Student: What surface of the target does this minibinder cover? The target is a bacterial transcriptional regulator of the MarR family.

Target: MKYYNCGFLFQQIKQLQSRILDRKLSEMNVDAFNGAQGRILYVLWKNDGVPISEIARKTGLSMATLTGMLDRMEAVDLLHRFTDPNDRRKLVIRLTDKAYSLENDYNDVCSQMDGILFEGFKEKEIETLQALLERILKNLESADAQN

Starting binder: SDLELVSVELEGNNVVLRFRDERGRVERKQIFVPRADSTEESHARRIREAMEEFYRSFRRRKGLAPDSEEALRFLEELIREVIEEVLRLLREAR

Folding the sequences together gives this model.
Amino acid sequence: MKYYNCGFLFQQIKQLQSRILDRKLSEMNVDAFNGAQGRILYVLWKNDGVPISEIARKTGLSMATLTGMLDRMEAVDLLHRFTDPNDRRKLVIRLTDKAYSLENDYNDVCSQMDGILFEGFKEKEIETLQALLERILKNLESADAQN
Amino acid sequence: SDLELVSVELEGNNVVLRFRDERGRVERKQIFVPRADSTEESHARRIREAMEEFYRSFRRRKGLAPDSEEALRFLEELIREVIEEVLRLLREAR
Repeated sequence: MKYYNCGFLFQQIKQLQSRILDRKLSEMNVDAFNGAQGRILYVLWKNDGVPISEIARKTGLSMATLTGMLDRMEAVDLLHRFTDPNDRRKLVIRLTDKAYSLENDYNDVCSQMDGILFEGFKEKEIETLQALLERILKNLESADAQN
Repeated sequence: SDLELVSVELEGNNVVLRFRDERGRVERKQIFVPRADSTEESHARRIREAMEEFYRSFRRRKGLAPDSEEALRFLEELIREVIEEVLRLLREAR
């Protein structure tokens, strides 16, 4: 039995996109991190020096998953943890110069991914798709929060 | 003065920009340009946004303030040059 098939498509798209993204990062010698860690870096490149809880909120990662990823990223000198001088119970994350040196290469890979994803698309179609995906995301976030 | 546009090339649906910094090192920036049914105004807007992000990142890597009056004036002139060259490239590719 087949309904709207969107859930299946989401999984296939995620799997293929992740595989292609990781390959492109490797080809550009940006293999200090994978695509999942890239999402954490993206948040920090926009707003460095934020608490771990803010990163979890913006990435949608559980605290357990995020902590493990941050451990691995710290081990390869992409970021460091600091205690907040104004609240010693808070840890804040700051990027290293190594991480900042990777930002442009990562953004270029994201541009290449857009070129693959949206081959043949009109700009209005891309904007509409993004708006529809954001609506789906909001519905899922609401359902998850009711849990 | 801290970046000079060296080349503009089209690779698939991406424009590849190359800049030379003050030490002669090449900085590369790629911008996705959806070409189906897009206007020059839309391309210019996309280029401006990408260049603002790129330049802020570039200044951060150099330990420089991205928003000084001189930096913003330079960025505006650089953006105009990049837009002009990219639109020329896209017209020629039609």

Tutor: A mostly helical stretch from Y100 to I126, with a loop at E119 to K122, plus nearby K46. The binder meets it mainly through its third strand, the following loop and its first helix. All structures and effects on binding here are computed, so treat them as plausible estimates and not as measurements.

Student: Each step mutates the parent, the best design so far. What does V8A do to the binder?

Tutor: Predicted binding is essentially unchanged. Position 8, on the first strand, makes no steady target contact as valine or alanine. The starting design remains the parent.

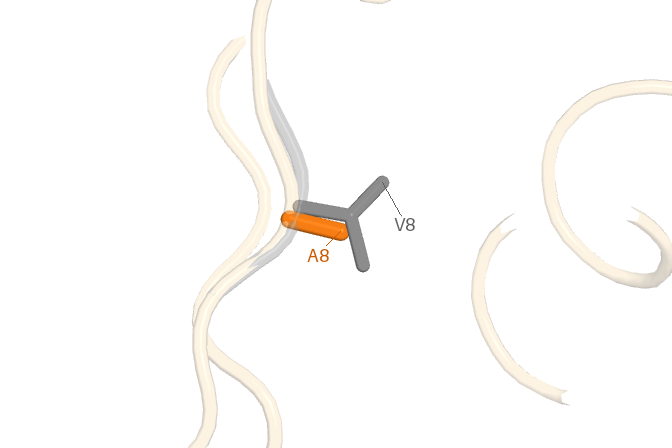
V8A, with no target residue near enough to draw; close-ups show old side chains in gray, new ones in orange and target residues in blue. These views use one predicted model apiece and draw its polar contacts as dashes; the discussion ignores those that don't recur across predictions.

Student: What about Q30L, I31K and R46Y together?

Tutor: The variant underperforms badly in silico and cannot be placed reliably on the target. In the parent, strand residue Q30 hydrogen-bonds to the target's Q112, its neighbor I31 grazes S111, and helix residue R46 forms a salt bridge with E123. Losing that charge pair or adding a lysine to the strand might be responsible, but the effects cannot be separated.

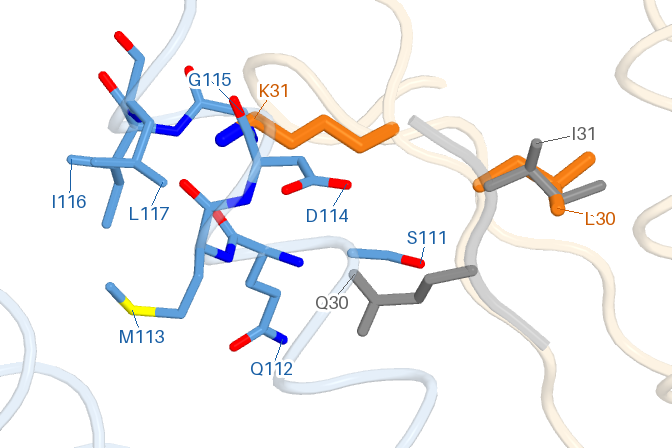
Q30L and I31K, overlaid on the parent's pose, beside target residues S111 to L117.

Student: And N14F with R28D and R60Y?

Tutor: Predicted binding is greatly reduced, with no trustworthy pose. The parent's N14, on the second strand, hydrogen-bonds to the backbone of target S111, while R28 on the third pairs with D108 and helix residue R60 rests against Y100. An aspartate at 28 could repel D108, though any of these mutations may contribute.

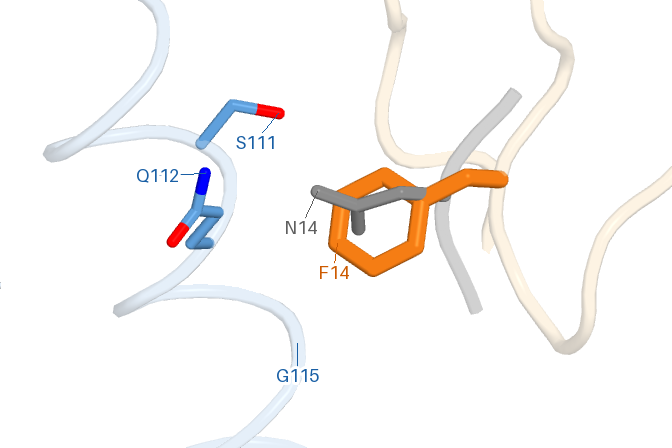
N14F near target residues S111, Q112 and G115.

Student: How do N14S and F32Y fare?

Tutor: They underperform in silico. Serine drops the bond to target S111. Binder F32, on the third strand, lies against the target's D114, G115, F118 and I126; tyrosine touches S111 but leaves F118 and I126, perhaps because its hydroxyl suits those hydrophobic residues poorly. Binder N13 also loses its hydrogen bond to E119, and R60 gains one to the backbone of target W45.

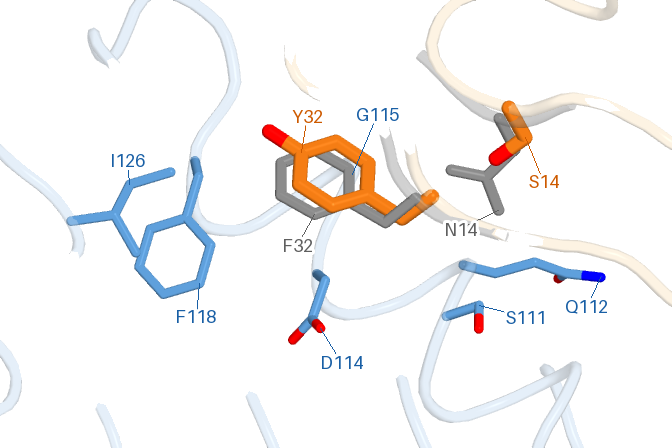
F32Y and N14S with target residues including S111, G115, F118 and I126.

Student: What happens with R28K, A36Q and D37G?

Tutor: Predicted binding is improved, and this becomes the parent. K28 keeps the backbone hydrogen bond to target N104 but gives up the D108 salt bridge, so that pair appears dispensable. In the binder's loop, Q36 still lies against target K122 and adds a backbone-to-backbone hydrogen bond with E123. G37 leaves K122 and only brushes E123. Removing an acid near E123 may help the loop settle, but no single mutation can take the credit.

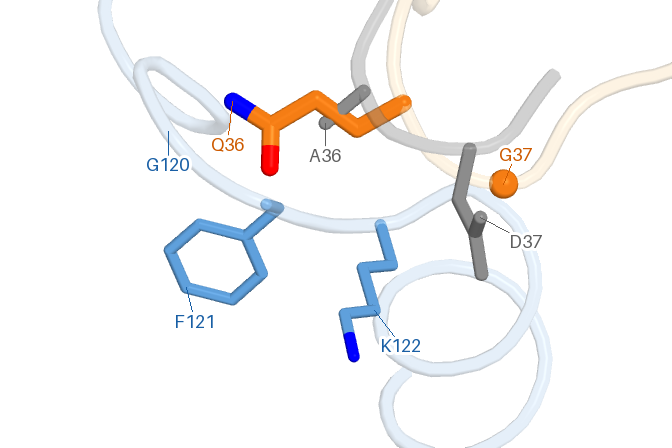
A36Q and D37G beside target residues G120, F121 and K122.

Student: What do P34Q and S57A do?

Tutor: Predicted binding is reduced. Loop residue P34 sits against the target's E123 and I126. Glutamine keeps those contacts, touches K122 and hydrogen-bonds to the F121 backbone, while binder S38 gains a bond to E123. On the helix, however, alanine cannot make the hydrogen bond from S57 to target E103. That loss, or the loss of proline's rigidity, may outweigh the gains.

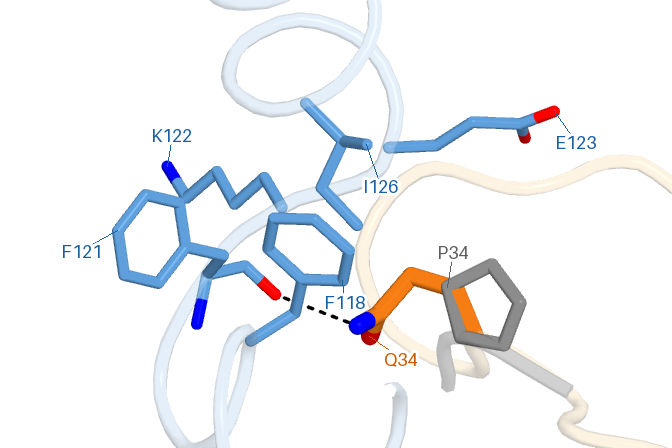
P34Q among target residues F118, F121, K122, E123 and I126.

Student: How about F32W with F54L?

Tutor: That pair underperforms by a wide margin in silico. W32 still reaches the target's F118 and I126, and its backbone bonds to S111, but the smaller L54 on the helix nearly loses touch with N104. Although binder R46 gains a salt bridge to D114, N13 loses its hydrogen bonds to G115 and E119, and N14 its bond to S111. The larger ring may be pushing that part of the binder away.

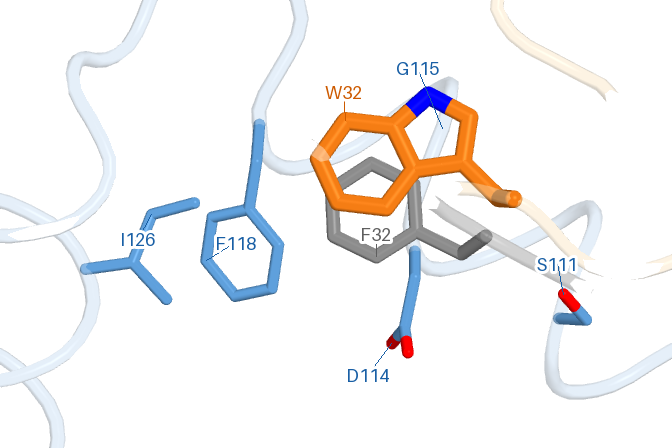
F32W against target residues S111, D114, G115, F118 and I126.

Student: And K29R, P34N and F54Q?

Tutor: Predicted binding is sharply reduced. On the strand, R29 keeps lysine's salt bridge to target D108 and adds a hydrogen bond to S111. N34 bonds to the F121 backbone and E123, and further polar contacts appear elsewhere. But Q54 hardly reaches target N104, K28 loses its backbone bond there, and F32 slips off S111. Extra hydrogen bonds seem a poor substitute for the fit of proline and phenylalanine.

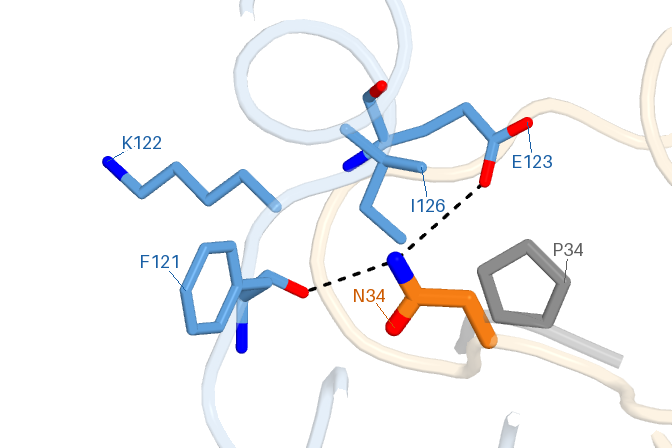
P34N with target residues F121, K122, E123 and I126.

Student: What comes of K29H and S38D?

Tutor: They underperform heavily in silico. Histidine loses the salt bridge to target D108. In the loop, D38 hydrogen-bonds to the backbone of target E123 but brings a negative charge close to that glutamate. Binder Q36 loses its backbone bond to E123, although R45 gains a salt bridge there. Both mutations plausibly worsen the charge match to this acidic surface.

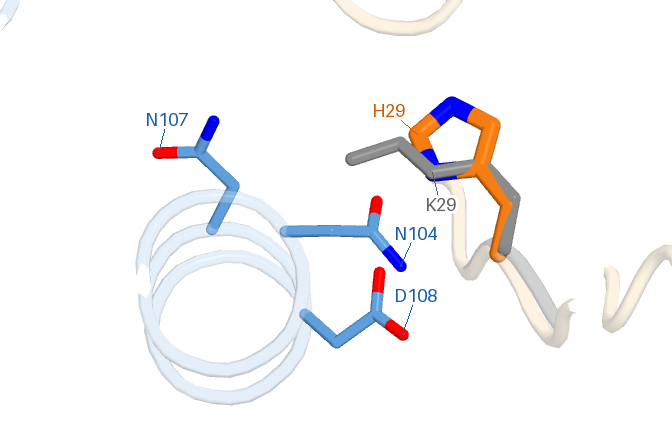
K29H near target residues N104, N107 and D108.

Student: What about Q30I and S38V?

Tutor: This variant outperforms the parent in silico and replaces it. I30 keeps the backbone hydrogen bonds to the target's D108 and S111. It gives up glutamine's bond to Q112 and now packs against S111 as well as D108 and Q112. Isoleucine favors strands and may fit this helix face more snugly. V38 rests against target E123, as serine does.

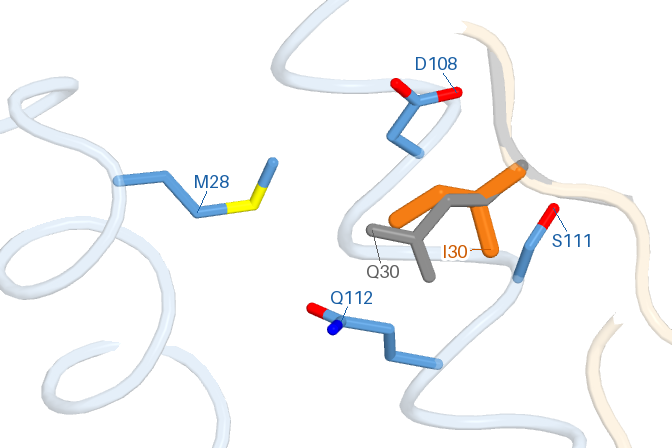
Q30I with target residues M28, D108, S111 and Q112.

Student: How do I31T, R60Y and R61S turn out?

Tutor: Predicted binding is drastically reduced, and the binder's placement becomes uncertain. In the parent, I31 only skims target S111, while R60 and R61 lie against Y100 and S101. Losing the arginines could loosen that end of the interface, or threonine could weaken the binder's own packing. Neither explanation is isolated.

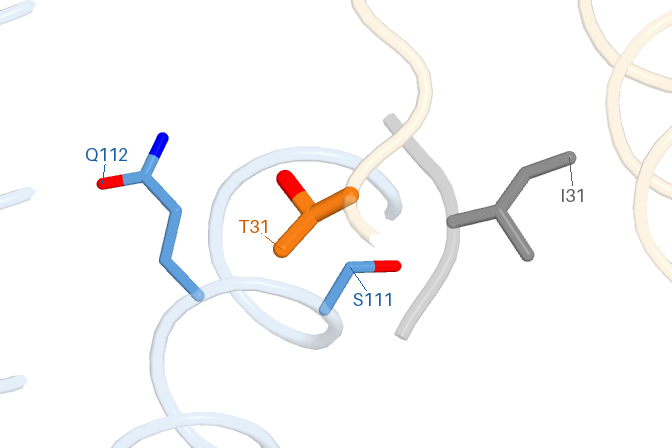
I31T near target residues S111 and Q112.

Student: And K28L, I30E and E53R?

Tutor: The combination underperforms in silico. L28 preserves the backbone bond to target N104. E30 keeps its backbone bonds and adds a hydrogen bond to Q112, but neither it nor F32 still packs against S111, and it puts an acid beside D108. On the helix, E53 bonds to target N107 in this parent, whereas arginine finds no steady partner. Changes at either 30 or 53 could explain the decline.

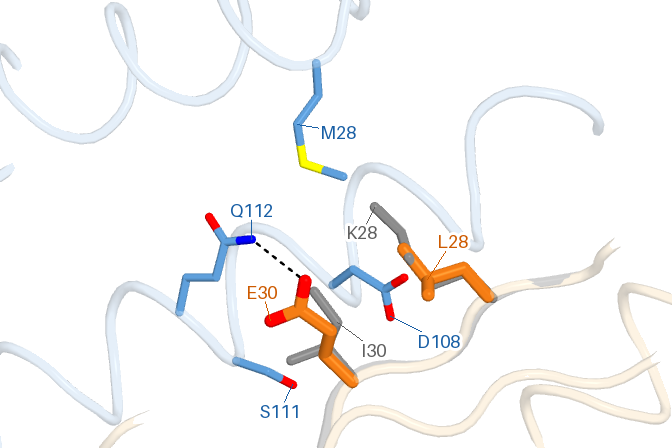
I30E and K28L with target residues M28, D108, S111 and Q112.

Student: What does N14L do alone?

Tutor: Predicted binding is improved, so it is carried forward. Leucine trades the hydrogen bond to the target's S111 backbone for packing against Q112, and binder P34 gains contact with I126. A medium-sized hydrophobic side chain seems to suit this spot. The earlier serine and phenylalanine may be too small and too bulky, though both come with other mutations.

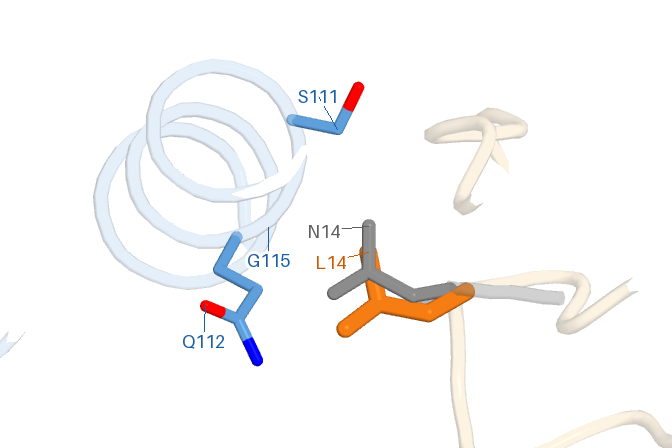
N14L beside target residues S111, Q112 and G115.

Student: And V38S?

Tutor: Predicted binding is about the same, so the parent keeps valine. Serine hydrogen-bonds to target E123 where valine leans against it, and either seems acceptable. This hints that Q30I supplies the earlier gain, although the parent now differs.

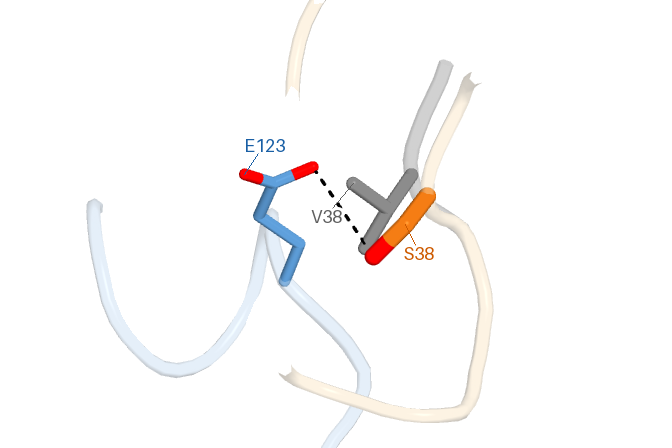
V38S next to target residue E123.

Student: What about F32E, R46Y and E53K?

Tutor: The variant underperforms severely in silico, with no dependable pose. Glutamate replaces the ring that covers the target's F118 and I126, and would bring a charge near D114. Binder R46 and E53 form salt bridges with target E123 and K46 in the parent, and neither replacement can sustain them. Each loss is a plausible cause.

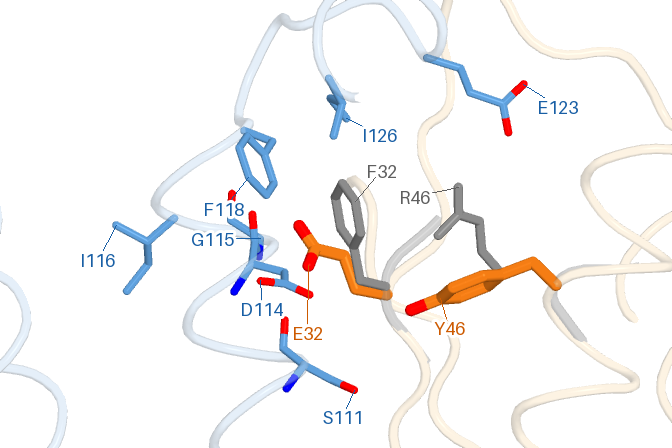
F32E and R46Y, overlaid on the parent's pose, with target residues including D114, F118, E123 and I126.

Student: Which design comes out best overall?

Tutor: The one carrying N14L, R28K, Q30I, A36Q, D37G and S38V. Its predicted binding is greatly improved over the start, and its modelled interface is confident.

Final binder: SDLELVSVELEGNLVVLRFRDERGRVEKKIIFVPRQGVTEESHARRIREAMEEFYRSFRRRKGLAPDSEEALRFLEELIREVIEEVLRLLREAR

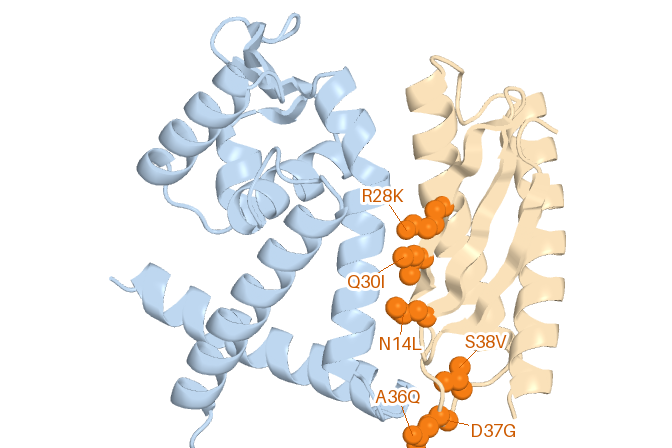
The final complex, with the target pale blue, the binder pale orange and side chains that differ from the start as orange spheres.

Student: So what does this target want from a binder?

Tutor: The predictions favor a strand laid along the target helix, with backbone bonds from binder positions 28 and 30 to N104, D108 and S111. Around it they favor hydrophobic side chains: leucine at 14 against Q112, isoleucine at 30, phenylalanine at 32 over G115, F118 and I126, proline at 34, and phenylalanine at 54 against N104.

The favored design also matches charges, pairing binder K29 with target D108, R46 with E123, and E53 with K46. Binder N13, Q36 and S57 hydrogen-bond to E119, E123 and E103, while R60 and R61 cover Y100 and S101. Position 38 accepts valine or serine.

The predictions argue against acids facing D108 or E123, bulkier or more polar replacements for F32, and trading close packing for extra hydrogen bonds. Most of these preferences come from combined mutations, and leucine at 14 is the only predicted gain shown in isolation.